# Reading a minibinder interface on FliW

The target is FliW, a flagellar assembly factor from the Bacillaceae. Its site is made mostly of loops, with contributions from strands and a short helical stretch, and it mixes hydrophobic side chains with charged and polar ones.

Target sequence: MQIETKLFGQVEINEDDVFHFSSGLPGFEQEQQFILLPIDEAGIYQSMQSVQNANVALIVTNPYVFFKDYEFTIDASTLNSLEIETKQQVTVFTVLTLQDPFASTTANLQAPIIVNHTNNKGKQMILTDTLYTTKHPIMPNGKDVHADAHSQS

Starting binder, 93 residues: MKVVVEEELNGKKAKAVLTKKSITPKIYIDGERAHLDPFILLFYIFLLFMTEEELEKELKKLKENAKDEEGLIIRILAAMELKEKRERRKEKQ

Folding the sequences together gives this model.
């Protein structure tokens, strides 16, 4: 099937690769069908693109690339609704918010996106009793891709 | 179709190549394929969402401050994306 995308223009996709979010995503509750489109060759970053709305796309990543100690328990409701039986079925994504200045870019570690890749069901789960935040800095302390000393304020 | 940008800093030659089948360019330093740091890749994604004017300002800053190979890679990524935005604008006219 053909869809319009935010970053890739018109793309041919297989309907079997569509992820189903029965409750949508926070802020996009009406968007229930998403496709993952790799942005880089290794797939570190992906566009989570609404199949129905070209203007709805989230930049997501594997949080464990950046946050080695990231840890949480998947609650019973999520395990049941996604039909998760083993950890091998689970893929975890976090939503990135690109900021200006770039050094202020954040990851939403409080609300991971949980996907069962064997049945393509997904849900954004809100963590409780956690120190993780929705705007967790992703850049390591002292890392500055911009060599503009002025922007460090 | 290929888009190619080349830059040089301190005797090192960088080349960026972007094909229509990809969003992310391939970067070569002195002819060898460079492996892009995940934070540099994320910065490139940030550039994709800049306006042409914002990217022109950003490229000027990068040229003034680039001192090493990482700075050269970042600069050529910005130059590549600026070229792409200009080409897309011309196609809409």
């Amino acid at each position: 099937m053909q869809i319009e995308t935010k970053l890739f223009g018109q793309v041919e996709i297989n309907e079997d690769d569509v992820f189903h979010f029965s409750s949508g995503l926070p802020g996009f509750e009406q968007e229930q069908q998403f496709i993952l489109l790799p942005i880089d060759e290794a797939g570190i970053y992906q566009s989570m693109q609404s199949v129905q709305n070209a203007n709805v796309a989230l930049i997501v990543t594997n949080p464990y690339v950046f946050f080695k100690d990231y840890e949480f328990t998947i609650d019973a409701s999520t395990l049941n609704s996604l039909e998760i039986e083993t950890k091998q079925q689970v893929t975890v994504f976090t939503v990135l918010t690109l900021q200006d200045p770039f050094a202020s870019t954040t990851a939403n570690l409080q609300a991971p996106i949980i996907v069962n890749h064997t049945n393509n069901k997904g849900k954004q789960m809100i963590l409780t009793d956690t120190l993780y935040t929705t705007k967790h800095p992703i850049m390591p302390n002292g890392k500055d891709v911009h060599a503009d000393a002025h922007s460090q304020s | 179709m290929k888009v190619v940008v080349e830059e040089e800093l301190n005797g090192k030659k960088a080349k960026a190549v972007l094909t229509k089948k990809s969003i992310t360019p391939k970067i070569y330093i002195d002819g060898e394929r460079a492996h892009l740091d995940p934070f540099i890749l994320l910065f490139y994604i940030f550039l994709l969402f800049m306006t042409e004017e914002e990217l022109e300002k950003e490229l000027k800053k990068l040229k003034e401050n680039a001192k090493d190979e990482e700075g050269l890679i970042i600069r050529i990524l910005a130059a590549m994306e600026l070229k792409e935005k200009r080409e897309r604008r011309k196609e809409k006219q």

Every complex described here is a model, and every binding outcome is a prediction drawn from such models, with nothing measured.

The binder lays helix 1, which includes positions 38 to 49, across target residues such as I39, Y45, L98 and F102. Binder loops reach target L7, F8 and E41, while helices 2 and 3 and the loop between them meet the target's tail around H146.

Each variant carries a pair of edits to the binder and is compared with the incumbent, the best design so far. A variant's edits are carried forward only if it becomes the incumbent.

## Helix 1 and its neighbors

Variant 1 changes F to M at position 43 and E to Q at position 58, and it scores below the incumbent. In helix 1, binder F43 lies against target F102, V145 and H146, whereas methionine keeps only F102. In helix 2, E58 hydrogen bonds to target H146, which glutamine merely grazes. A flat ring may bridge these target segments better than a flexible chain, though either edit could explain the decline.

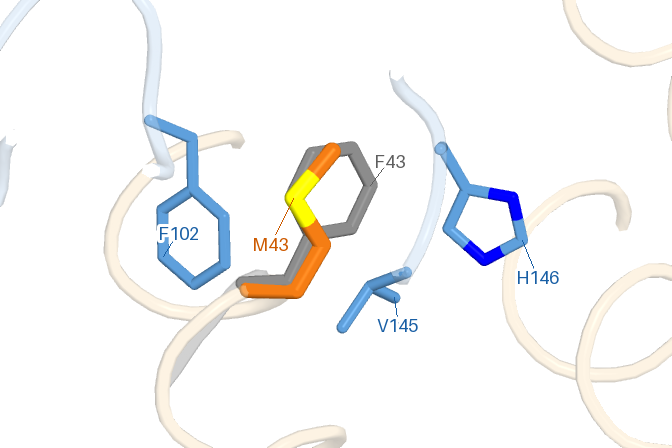
F to M at position 43 beside target F102, V145 and H146, with the old side chain gray, the new one orange and target residues blue. These views use one predicted model apiece and draw its polar contacts as dashes; only those that persist from model to model count as bonds in the text.

Variant 2, with I to V at position 23 and F to M at position 46, is expected to be a weaker binder. Loop residue I23 touches target L7 and F8, but the shorter valine reaches only F8. In helix 1, F46 covers target Q99, D100 and F102, and methionine retains just F102. Both edits stay hydrophobic while covering less of the target.

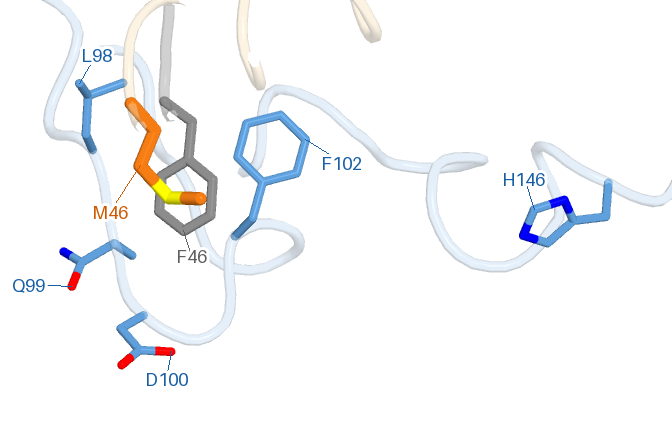
F to M at position 46, with target Q99, D100 and F102.

Variant 3 combines F to L at position 43 with E to I at position 58. It is less likely to bind, by the model. Leucine keeps target F102 but trades V145 and H146 for H150. Isoleucine also rests on H150, and its side chain cannot hydrogen bond to H146. The target's tail seems to rearrange, and the new contacts apparently fail to repay the old.

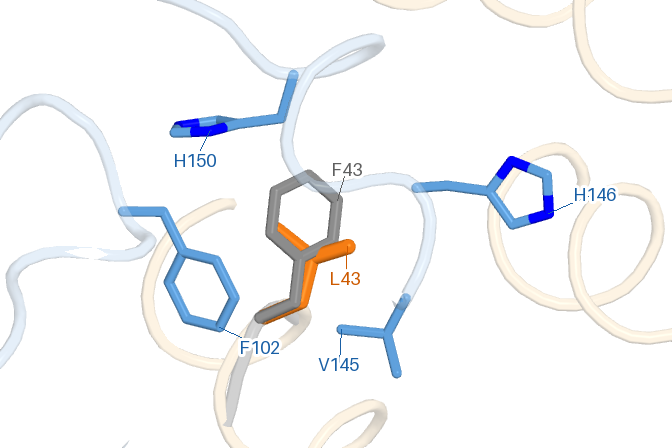
F to L at position 43, with target F102, V145, H146 and H150.

Changing R to E at position 33 and E to K at position 58 gives variant 4, which scores about level with the incumbent. Binder loop position 33 loses its salt bridge to target E41, but binder K26 takes up that partner. K58 exchanges the hydrogen bond to target H146 for a salt bridge to D100. These charge pairs appear replaceable, and the starting design stays in place.

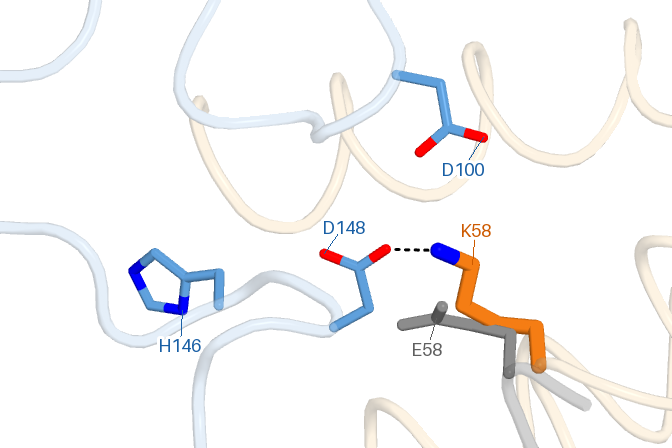
E to K at position 58, with target D100, H146 and D148.

Variant 5 makes I to K at position 45 and F to A at position 46, and is expected to be a far weaker binder. Binder I45 normally nestles against target I39 and Y45. Lysine brings a charge to that hydrophobic spot, while alanine removes the ring next door. The model finds no reliable placement for this binder, so these are plausible causes with no new contacts to confirm them.

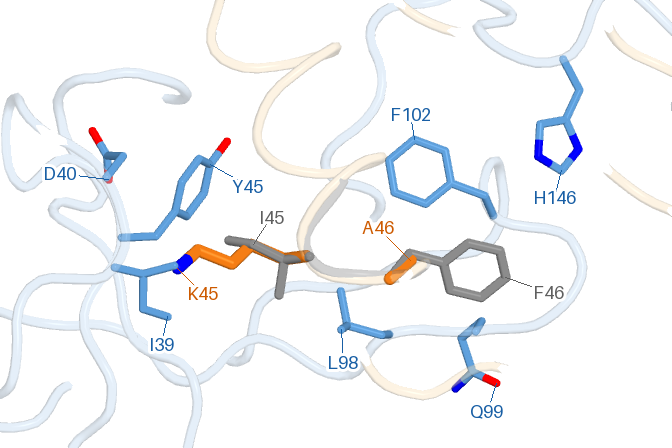
I to K at position 45 and F to A at position 46, laid onto the incumbent's pose near target I39, Y45, L98 and F102.

With L to D at position 41 and E to D at position 58, variant 6 scores below the incumbent. Binder L41, in helix 1, sits against target D40 and Y45. Aspartate still touches Y45 but puts a negative charge close to that of D40. D58 keeps the hydrogen bond to target H146 and adds one to H150, which makes repulsion at position 41 the likelier culprit.

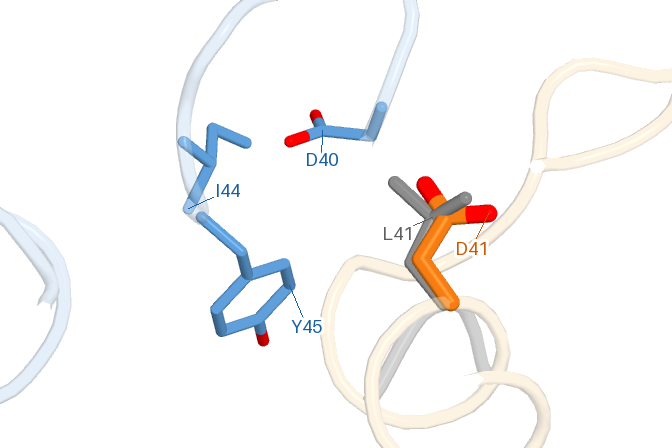
L to D at position 41, with target D40, I44 and Y45.

Variant 7 pairs F to M at position 46 with E to N at position 58 and is less likely to bind, by the model. Methionine again gives up target Q99 and D100, and asparagine finds no lasting partner. Binder D37 and E70 also lose their salt bridges to target K143. The repeat casts suspicion on methionine at 46 without isolating it.

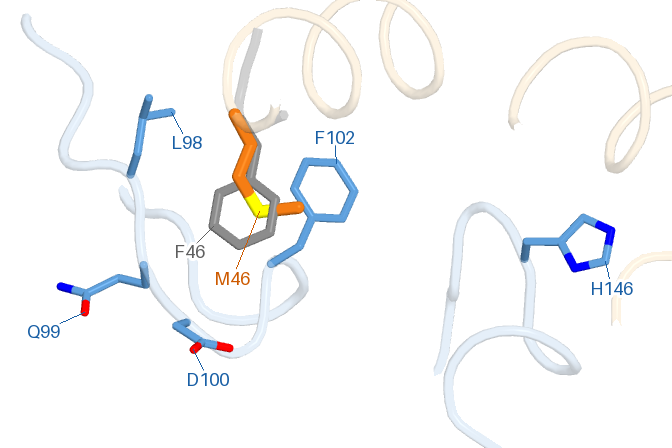
F to M at position 46, with target L98, Q99, D100 and F102.

## The end of helix 2 and the target's tail

Variant 8 carries E to K at position 64 and N to R at position 65, and it is expected to be a stronger binder. Binder E64 has no steady partner, whereas K64 makes a backbone-to-backbone hydrogen bond with target A149. In the adjoining loop, R65 stays against target A147 but loses asparagine's hydrogen bond to its backbone. Binder A66 now bonds there through its own backbone, and L62 meets target H146.

Added positive charge may suit a tail containing D144 and D148, although no salt bridge to either appears. Both edits pass into the new incumbent.

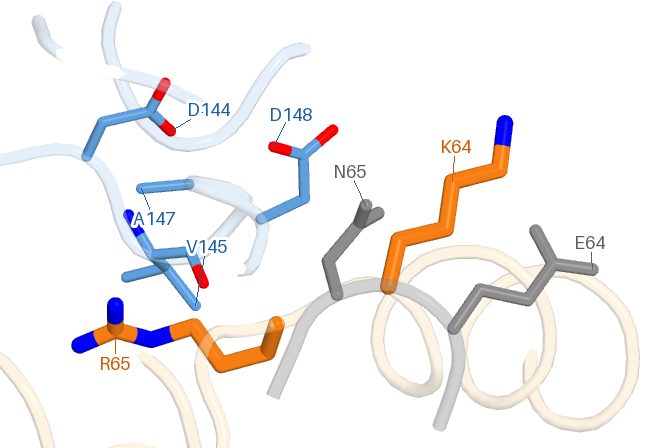
E to K at position 64 and N to R at position 65, with target D144, V145, A147 and D148.

## The face of helix 1 and the flanking loops

In variant 9, L to V at position 41 accompanies F to M at position 46, and the design scores far below the incumbent. Valine preserves the contacts with target D40 and Y45, while methionine again holds only F102. Binder F39 loses target I138, and binder L42 loses target L96. Valine is shorter than leucine and less favorable in helices, so the pair may unsettle the whole helix face.

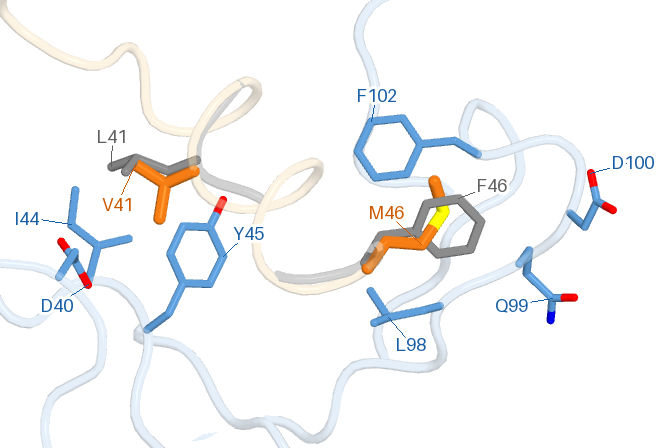
L to V at position 41 and F to M at position 46, with target D40, Y45, D100 and F102.

Variant 10 has I to M at position 45 and R to Y at position 65. By the model, it is much less likely to bind. Methionine keeps target I39 and Y45 and even adds I59. Tyrosine leaves target A147 and only brushes A149, and the salt bridge from binder D37 to target K143 disappears. Losing arginine may matter, but these contacts do not readily explain so large a drop.

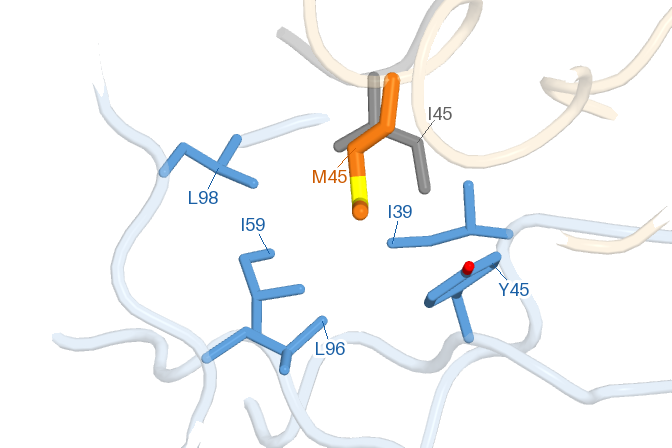
I to M at position 45, with target I39, Y45 and I59.

F to H at position 39 and F to K at position 49 make variant 11, which is expected to bind far more weakly. Near one end of helix 1, F39 lies among target F66, I138, M139 and P140; histidine keeps only M139 and picks up H146. Toward the other end, F49 meets target K6, L7 and L98, and lysine keeps only L98. Polar replacements probably suit these largely nonpolar patches poorly.

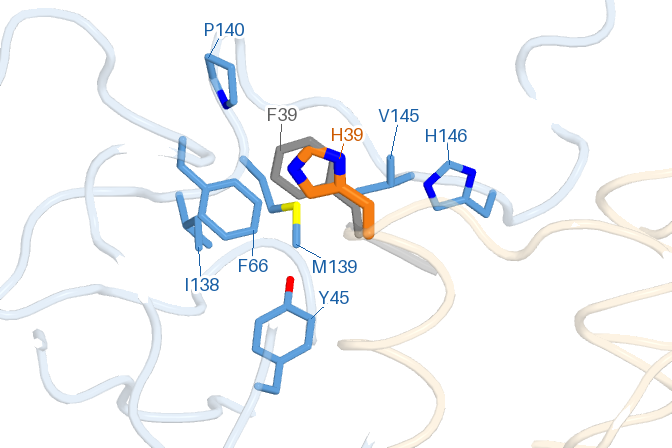
F to H at position 39, with target F66, I138, M139, P140 and H146.

Variant 12 takes I to L at position 23 and F to Y at position 46, and scores about the same as the incumbent. Leucine matches isoleucine's contacts, now target L7, F8 and I39. Tyrosine keeps a ring on target F102, exchanges Q99 for L98 and hydrogen bonds to D100. The pair is tolerated, but the new bond brings no clear net gain and neither edit is kept.

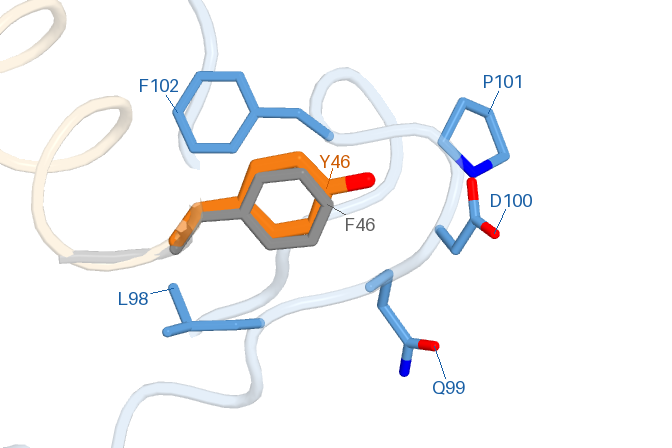
F to Y at position 46, with target L98, D100 and F102.

Variant 13, with I to E at position 40 and F to L at position 46, is much less likely to bind, by the model. Leucine loses target D100 and F102 and only skims L98 and Q99. The binder shifts, and its L42 leaves target L96 and L98. The missing ring is a plausible cause. Position 40 has no steady target contact before or after, but a charge there could disturb the binder's own fold.

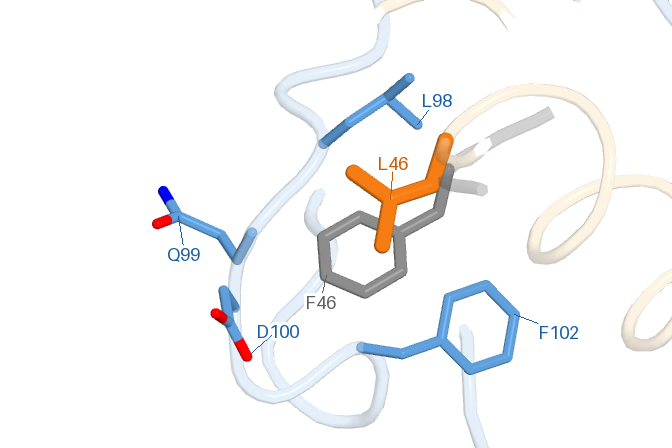
F to L at position 46, with target L98, Q99, D100 and F102.

Variant 14 introduces I to Y at position 23 and L to F at position 41, and it scores far below the incumbent. Tyrosine keeps target F8 but leaves L7 and I39 for V11, L37 and P38. Phenylalanine adds target I39 to D40 and Y45. The binder moves, however, pulling its L42 off target L96 and L98 and its F46 off D100. Extra bulk seems to gain outlying contacts at the center's expense.

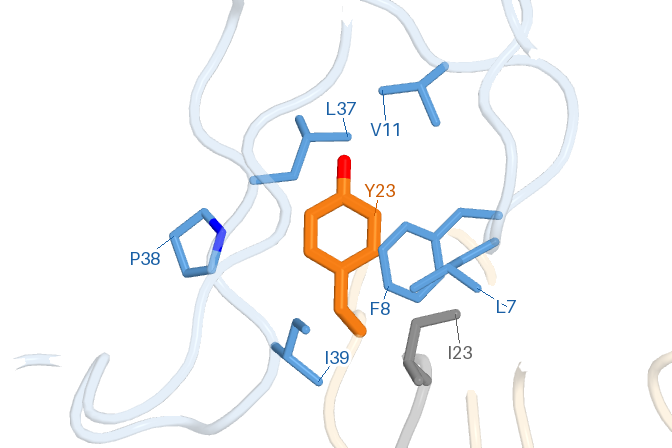
I to Y at position 23, with target L7, F8, V11, L37, P38 and I39.

For variant 15, K to L at position 26 joins F to T at position 43, and a much weaker binder is expected. Position 26, on a binder strand, scarcely reaches target E41 with either side chain. Threonine keeps target F102 but loses V145, and the binder repositions, its F39 leaving target I138. Like methionine and leucine, threonine seems unable to span the gap that the ring bridges.

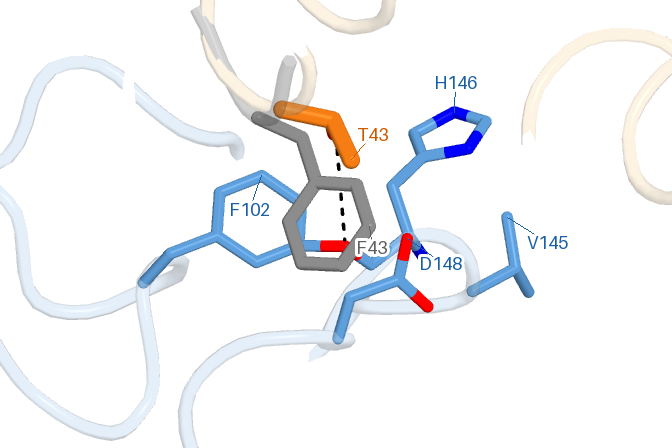
F to T at position 43, with target F102, V145 and H146.

Variant 16 changes I to Y at position 45 and R to H at position 65. It is far less likely to bind, by the model. No dependable bound arrangement emerges, so new contacts cannot be read. Tyrosine may be too bulky for isoleucine's place against target I39 and Y45, and histidine lacks the reach and steady charge of the arginine beside target A147.

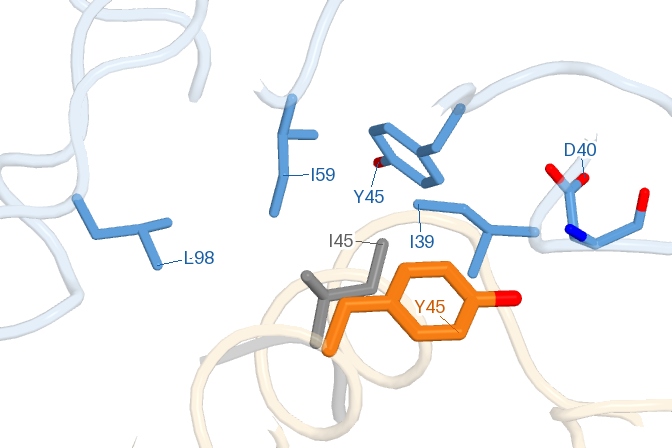
I to Y at binder position 45, with target I39, Y45, I59 and L98.

Variant 17, with T to L at position 24 and R to N at position 65, scores below the incumbent. Binder loop residue T24 contacts target I39 and D40, while leucine keeps only D40. Restoring asparagine leaves only glancing contact with target H146 and D148, and the backbone bonds from binder K64 and A66 to the tail vanish. This fits a role for arginine in arranging the loop, although leucine may share the blame.

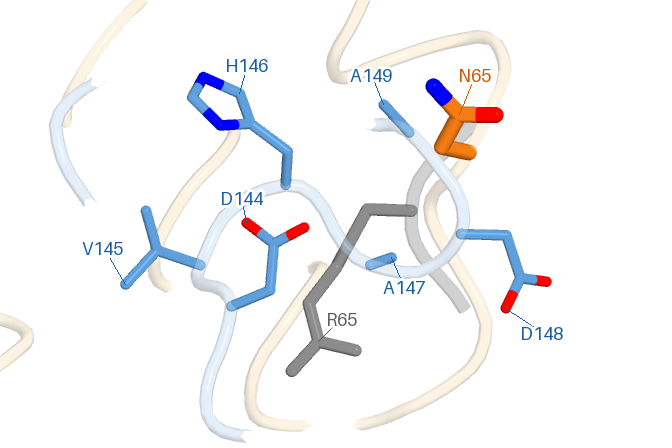
R to N at position 65, with target H146, A147, D148 and A149.

Variant 18 combines T to V at position 24 with F to Y at position 46 and is expected to be a stronger binder. Valine has threonine's branched shape and keeps target I39 and D40, presenting a fully nonpolar side chain. Tyrosine again rests on target F102 and hydrogen bonds to D100, while binder K64 loses its backbone bond to target A149. Since tyrosine gives no net gain in variant 12, valine may contribute, but neither edit is tested alone. Both are kept.

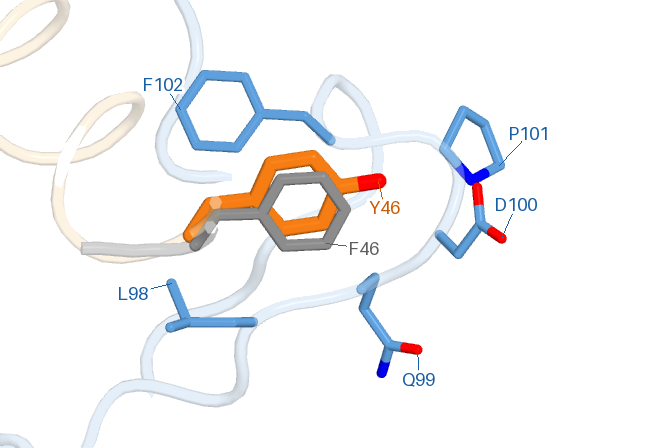
F to Y at position 46, with target L98, D100 and F102.

## What FliW wants from a binder

Variant 18 is the best design overall. It carries V24, Y46, K64 and R65, scores above the starting design and has a confidently modeled interface.

Final sequence: MKVVVEEELNGKKAKAVLTKKSIVPKIYIDGERAHLDPFILLFYIYLLFMTEEELEKELKKLKKRAKDEEGLIIRILAAMELKEKRERRKEKQ

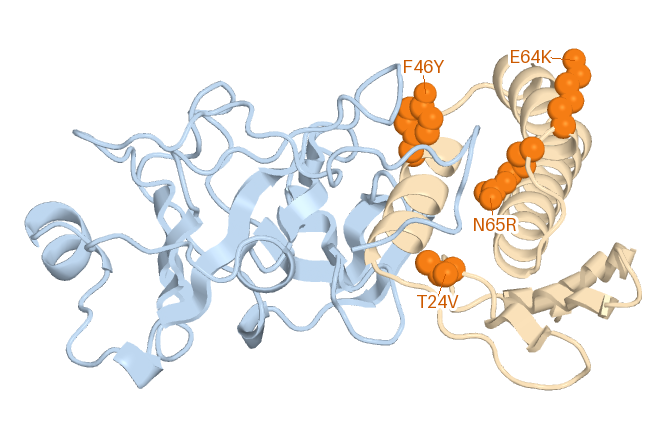
The whole final complex, with the target pale blue, the binder pale orange and side chains that differ from the start as orange spheres.

The predictions favor a hydrophobic face on helix 1, with the caution that all edits come in pairs. That face uses phenylalanine at 39 against target F66 and I138 to P140, at 43 between target F102 and V145, and at 49 against target L7 and L98. Position 46 favors a ring on target F102, with tyrosine also bonding to D100. Binder L41, I45 and the unedited L42 supply aliphatic packing around target Y45, whose side chain also bonds to the backbone of binder P38.

At the edges, the model favors isoleucine or leucine at 23, a compact branched residue such as valine at 24, and K64 with R65 beside the target's tail. The charges at 33 and 58 look more negotiable.

The predictions argue against removing the helix's rings, placing an acid at 41 beside target D40, or replacing I45 or R65. Adding aromatic bulk at 23 and 41 together is also disfavored, since its new contacts come with a looser fit at the center.